# Side chains at the interface of a minibinder and a RuvC-like resolvase

The starting design was a 72-residue minibinder set against a RuvC-like resolvase.

Target sequence: MMMGWKEMTTVIAIDPGVNTGLVVARVEEEVEILHFDQFICATHTETAERIKHYLDEYPQATVVAEQFDLRPSNKFTADLTPVKVNAILDWFVDDIHYQTPAQAKGLVKDTTLKNLGWWLTGKDVNYKDANDVRDAFRHLVYYLVHELKHKWTLDNGWPR

Starting binder sequence: PPPPFEIVEKPVRVEIENGGLSAEEAIPLLAEKLAKVYETDDPVQLVENDIEQDEDGNWYVDDYLYEYEYEQ

The binder's first and third strands lay against target helices, and its first helix met target Lys105 and Gly106. The loop after that helix faced a charged target patch comprising Asp110, Arg134, Asp135 and Arg138.

All structures and binding effects described here came from computational prediction, not from laboratory tests. Each candidate was compared with its parent sequence, the best design up to that point.

## 1. Asp41Met + Asp42Ser

Both loop aspartates lay near target Asp110, to which Asp41 made a backbone hydrogen bond. Asp42 also formed salt bridges with target Arg134 and Arg138. Computationally, the candidate bound less well than the parent sequence. Met41 kept the backbone bond, while Ser42 only hydrogen-bonded to Arg138. Losing the salt bridges probably outweighed any relief of charge repulsion.

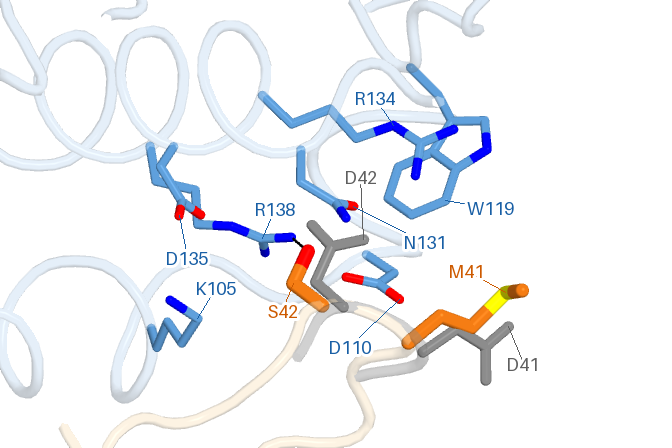
Asp41Met + Asp42Ser is shown with old side chains in gray, new ones in orange, and target residues, including Asp110, Arg134 and Arg138, in blue. These views use one predicted model apiece and draw its polar contacts as dashes; the text counts only contacts that most of the models share.

## 2. Phe5Pro + Tyr68Glu

Phe5, on the first strand, touched target Leu154, and Tyr68, on the third, touched target Trp158. Predicted binding went down sharply, and no reliable binding arrangement emerged. Proline can disrupt a strand and glutamate suits a hydrophobic surface poorly, so either change could have been responsible.

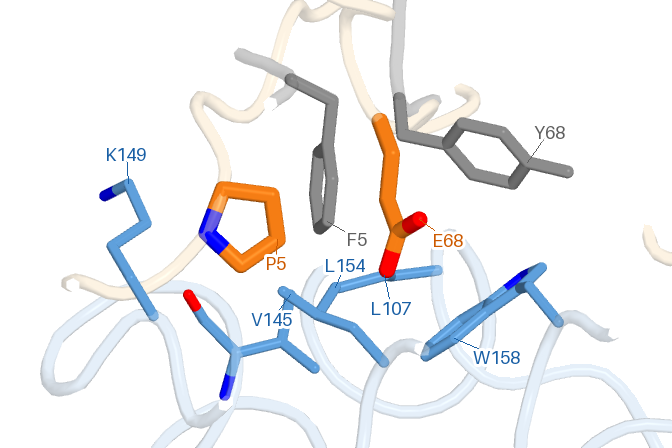
Phe5Pro + Tyr68Glu is overlaid on the parent's pose beside target Leu154 and Trp158.

## 3. Thr40Asp

In the binder's loop, Thr40 hydrogen-bonded to target Asp110 and Arg138. All told, the variant was predicted to bind far more weakly. Its placement was uncertain, but another negative charge beside Asp110 was plausibly repelled.

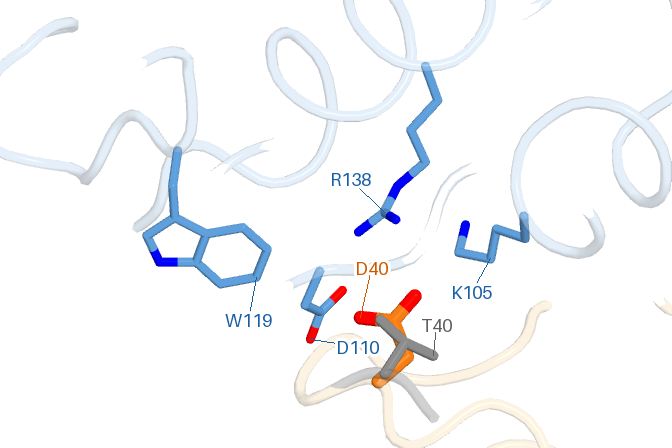
Thr40Asp is overlaid on the parent's pose near target Asp110 and Arg138.

## 4. Thr40His

Histidine replaced the same threonine, the partner of target Asp110 and Arg138. The computed strength of binding shrank, and the new contacts could not be assigned. Histidine can form hydrogen bonds, but its ring may not have matched the geometry of a small hydroxyl group.

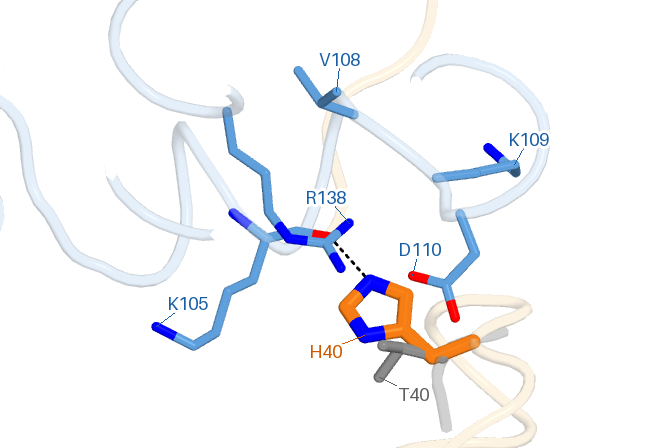
Thr40His appears with target Lys109, Asp110 and Arg138.

## 5. Pro43Leu + Glu67Trp

Loop residue Pro43 rested on target Asn131, while Glu67 in the third strand grazed target Leu107. In the model, this candidate compared very unfavorably with the parent sequence and had no dependable pose. Removing proline may have loosened the loop, although the bulky tryptophan could also have interfered.

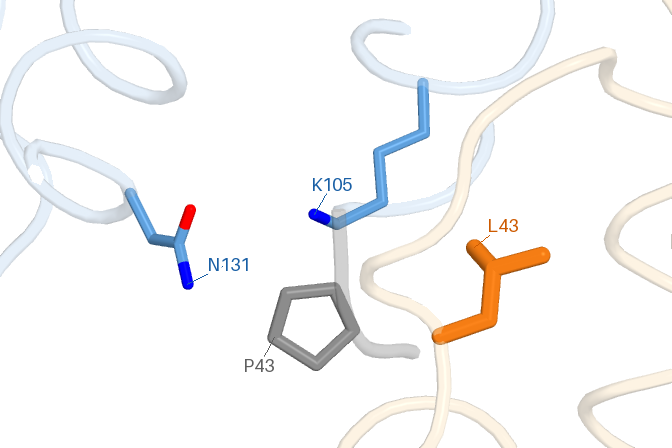
Pro43Leu appears beside target Lys105 and Asn131.

## 6. Tyr38Phe + Tyr66Trp

Tyr38, in the first helix, lay against target Lys105 and Gly106. Tyr66, in the third strand, contacted target Ala102, Gln103, Gly106 and Leu107 and shared a backbone hydrogen bond with Gly106. Predicted binding fell steeply, leaving the interface unresolved. Both positions remained aromatic, so the missing hydroxyl at 38 or the larger ring at 66 may have mattered.

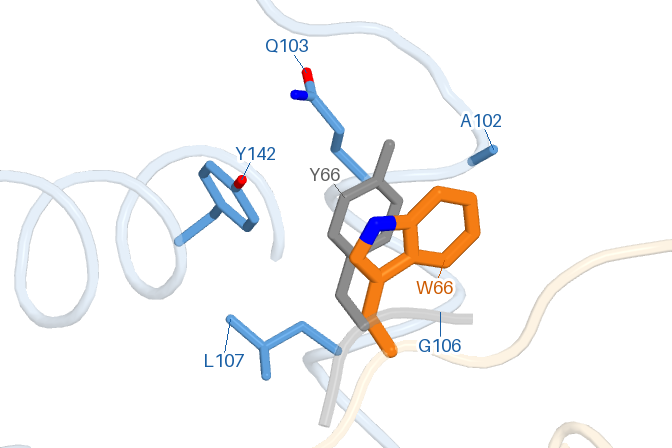
Tyr66Trp is shown among target Ala102, Gln103, Gly106 and Leu107.

## 7. Tyr38Ser

Serine replaced the binder ring that covered target Lys105 and Gly106. Overall, the variant was expected to bind much more weakly. It could not be placed reliably, but serine was probably too short to reproduce the ring's packing.

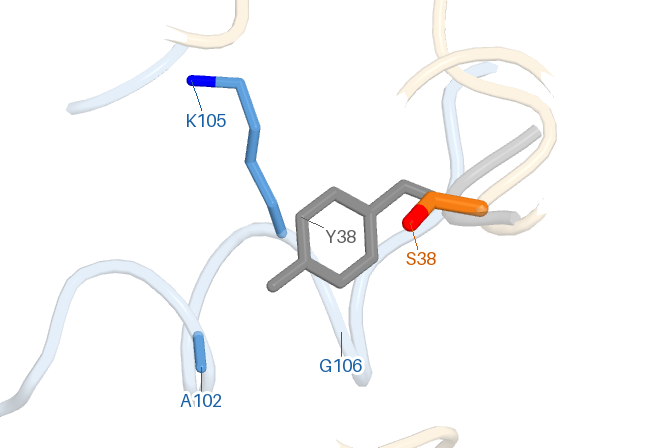
Tyr38Ser is overlaid on the parent's pose by target Lys105 and Gly106.

## 8. Tyr38Met

Methionine took the same tyrosine's place against target Lys105 and Gly106. Modelled binding strength shrank greatly, with no trustworthy contacts to inspect. A flexible hydrophobic chain apparently could not stand in for tyrosine's flat ring and hydroxyl.

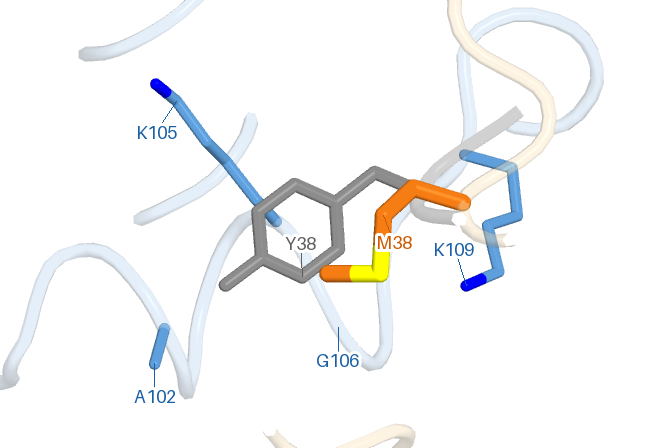
Tyr38Met appears with target Ala102, Lys105, Gly106 and Lys109.

## 9. Ile7Tyr + Tyr38His

Ile7, on the first strand, touched target His146, and Tyr38 touched target Lys105 and Gly106. Computationally, the candidate bound far less well than the parent sequence, and its orientation was unclear. Losing Tyr38 could have sufficed, so the effect of Ile7Tyr remained unknown.

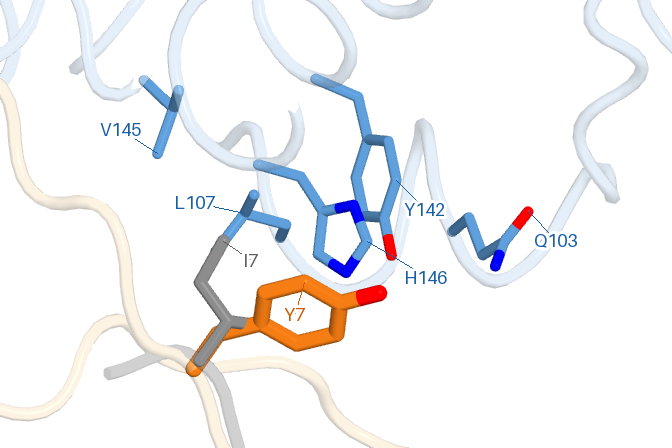
Ile7Tyr is overlaid on the parent's pose near target Leu107, Val145 and His146.

## 10. Phe5Glu + Asn49Asp

Binder Phe5 contacted target Leu154, and loop residue Asn49 leaned on target Arg71. Predicted binding dropped a long way, and no convincing complex formed. Aspartate might seem suited to a neighboring arginine, but any benefit may have been overwhelmed by putting a charge at hydrophobic position 5. The two effects were not separated.

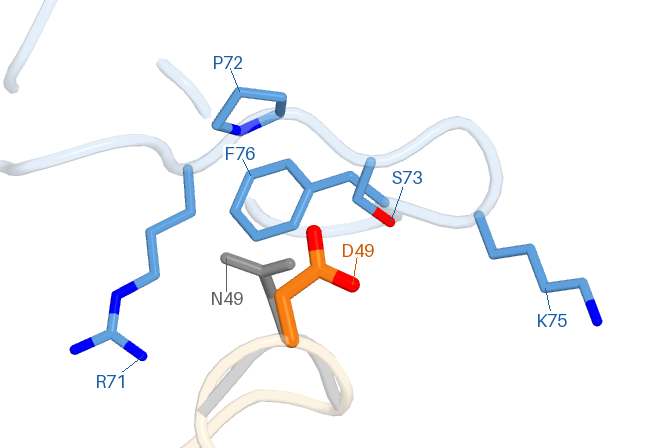
Asn49Asp is overlaid on the parent's pose near target Arg71 and Lys75.

## 11. Thr40Ile

Isoleucine replaced the threonine bonded to target Asp110 and Arg138. All told, the variant bound more weakly in the prediction, with its position in doubt. Isoleucine branches like threonine but lacks the hydroxyl, which, together with the aspartate and histidine results, suggested a need for a small, neutral hydrogen-bonding group.

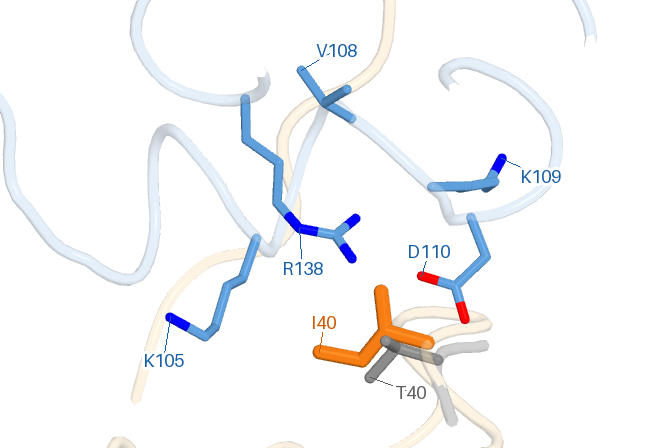
Thr40Ile is shown with target Val108, Asp110 and Arg138.

## 12. Tyr66Thr

Binder Tyr66 spread across target Ala102, Gln103, Gly106 and Leu107. With threonine there, the expected strength of binding declined. The resulting contacts were uncertain, but so short a side chain probably covered less of the target helix.

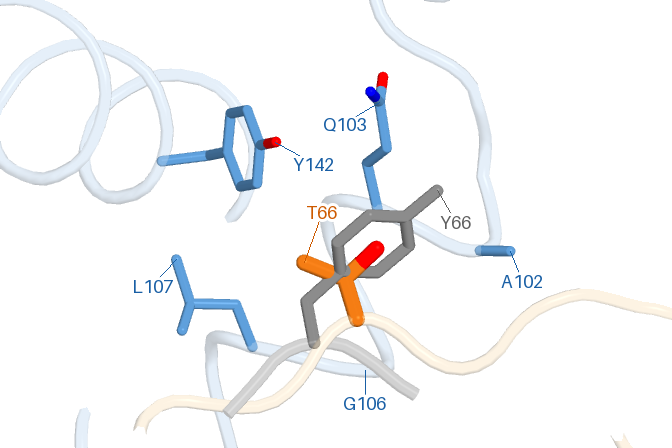
Tyr66Thr appears with target Gln103, Gly106, Leu107 and Tyr142.

## 13. Glu39Arg + Asp42Asn

In the loop, Glu39 brushed target Lys109 and Asp110, while Asp42 paired with target Arg134 and Arg138. The candidate's computed binding compared very poorly with that of the parent sequence, and its pose was unsettled. As in candidate 1, losing the charge at 42 was a plausible cause, though an arginine near target Lys109 may have added repulsion.

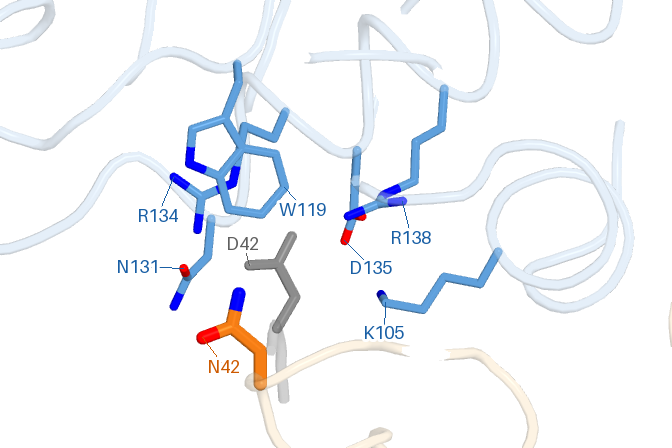
Asp42Asn is overlaid on the parent's pose beside target Arg134, Asp135 and Arg138.

## 14. Asp63Val

Asp63, in the third strand, made only glancing contact with target Ala102. Predicted binding stayed about where it was, and the change was not kept. Val63 found no consistent partner. Elsewhere, binder Ile7 gained contact with target Leu107, while binder Leu65 and Tyr66 lost contact with target Gly106 and Ala102, respectively. Position 63 seemed peripheral.

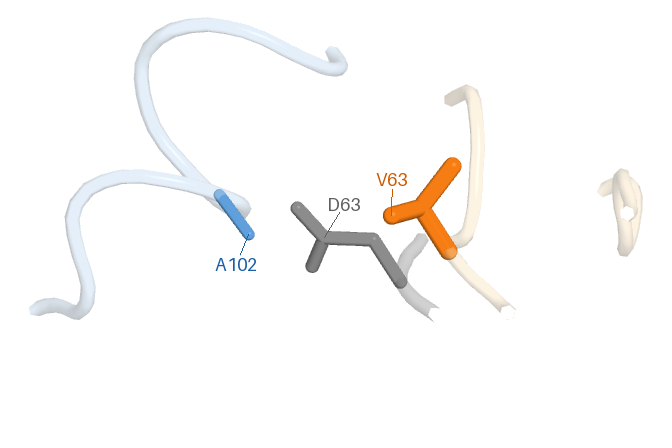
Asp63Val is shown next to target Ala102.

## 15. Tyr38Gln

Glutamine replaced the helix tyrosine lying on target Lys105 and Gly106. Overall, the variant was modelled to bind far more weakly and had no well-defined placement. Like serine and methionine, glutamine presumably lacked the broad, rigid face that can lie over a glycine in a helix.

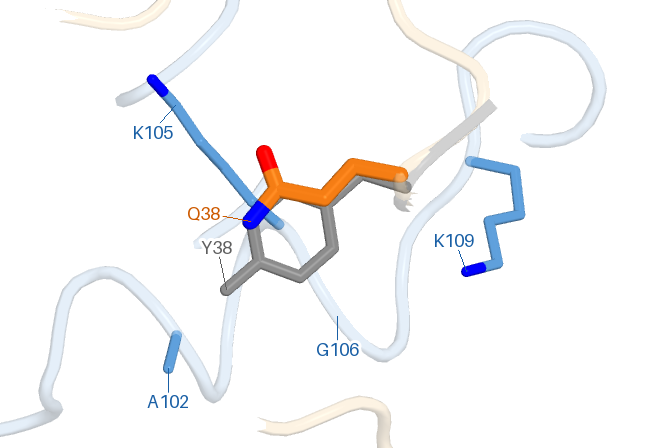
Tyr38Gln appears near target Ala102, Lys105 and Gly106.

## 16. Val47Ile

Val47, in a binder loop, had no lasting contact with the target. For the Val47Ile variant, predicted binding strength grew. Ile47 reached target Ala78, suggesting that one extra carbon closed a small gap to a target loop. This candidate became the parent sequence.

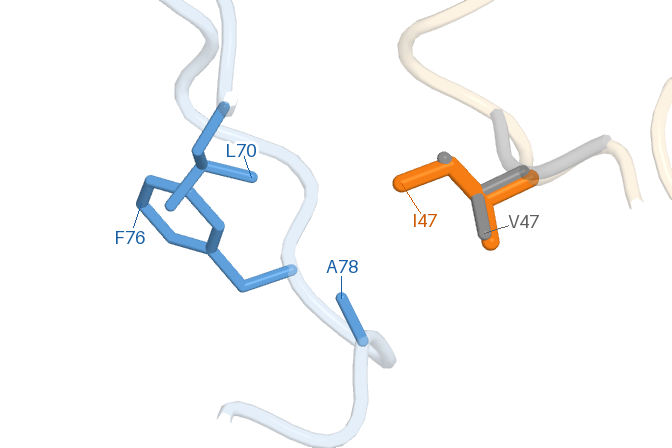
Val47Ile is shown with target Leu70, Phe76 and Ala78.

## 17. Glu52Asp + Tyr68Val

In the new parent sequence, Glu52 on the second strand had no regular target partner, and Tyr68 rested on target Leu154. Computationally, the candidate bound far better than its parent, and both changes were kept. Val68 touched target Leu154 and Trp158, binder Tyr70 gained contact with Leu154, and Asp52 still lacked a steady partner. Compact, strand-favoring valine may have let the strand fit more closely, but neither change was tested alone.

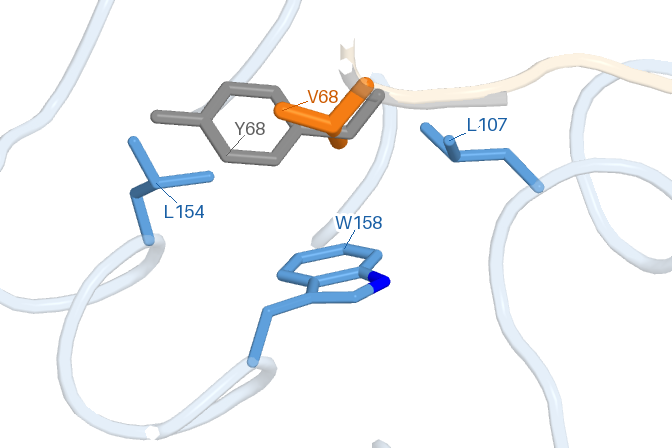
Tyr68Val appears with target Leu107, Leu154 and Trp158.

## The resulting design

The best design overall carried Val47Ile + Glu52Asp + Tyr68Val. It was predicted to bind far better than the starting design, with a confidently modelled interface.

Final binder sequence: PPPPFEIVEKPVRVEIENGGLSAEEAIPLLAEKLAKVYETDDPVQLIENDIDQDEDGNWYVDDYLYEVEYEQ

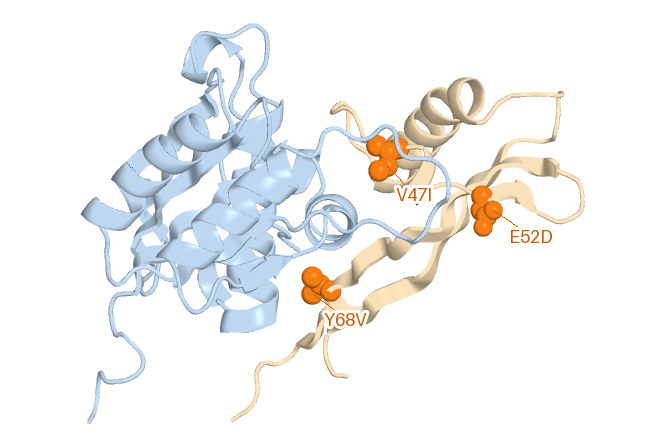
The whole final complex is shown with the target in pale blue, the binder in pale orange, and side chains that differ from the start as orange spheres.

## What this target wants from a binder

The predictions favored tyrosines at binder positions 38 and 66, covering the target helix around Gly106. At the charged patch, they favored a small hydroxyl-bearing residue, Thr40, for target Asp110 and Arg138. They probably also favored a negative charge at binder position 42 for target Arg134 and Arg138, although that position was changed only alongside others.

Hydrophobic side chains carried much of the remaining modelled interface. Binder Phe5, Val68 and Tyr70 gathered around target Leu154, and binder Ile7 met target Leu107, Val145 and His146. Isoleucine was preferred to valine at binder position 47, where it touched target Phe68 in the final complex. Nearby, binder Glu48 formed a salt bridge with target Lys75, and binder Asn49 hydrogen-bonded to the backbone of target Arg71.

The predictions argued against non-aromatic replacements at binder positions 38 and 66, and against acidic, bulky or nonpolar ones at 40. With less certainty, because the changes came in pairs, they also disfavored neutralizing Asp42, replacing Pro43, and putting proline at 5 or glutamate at 5 or 68.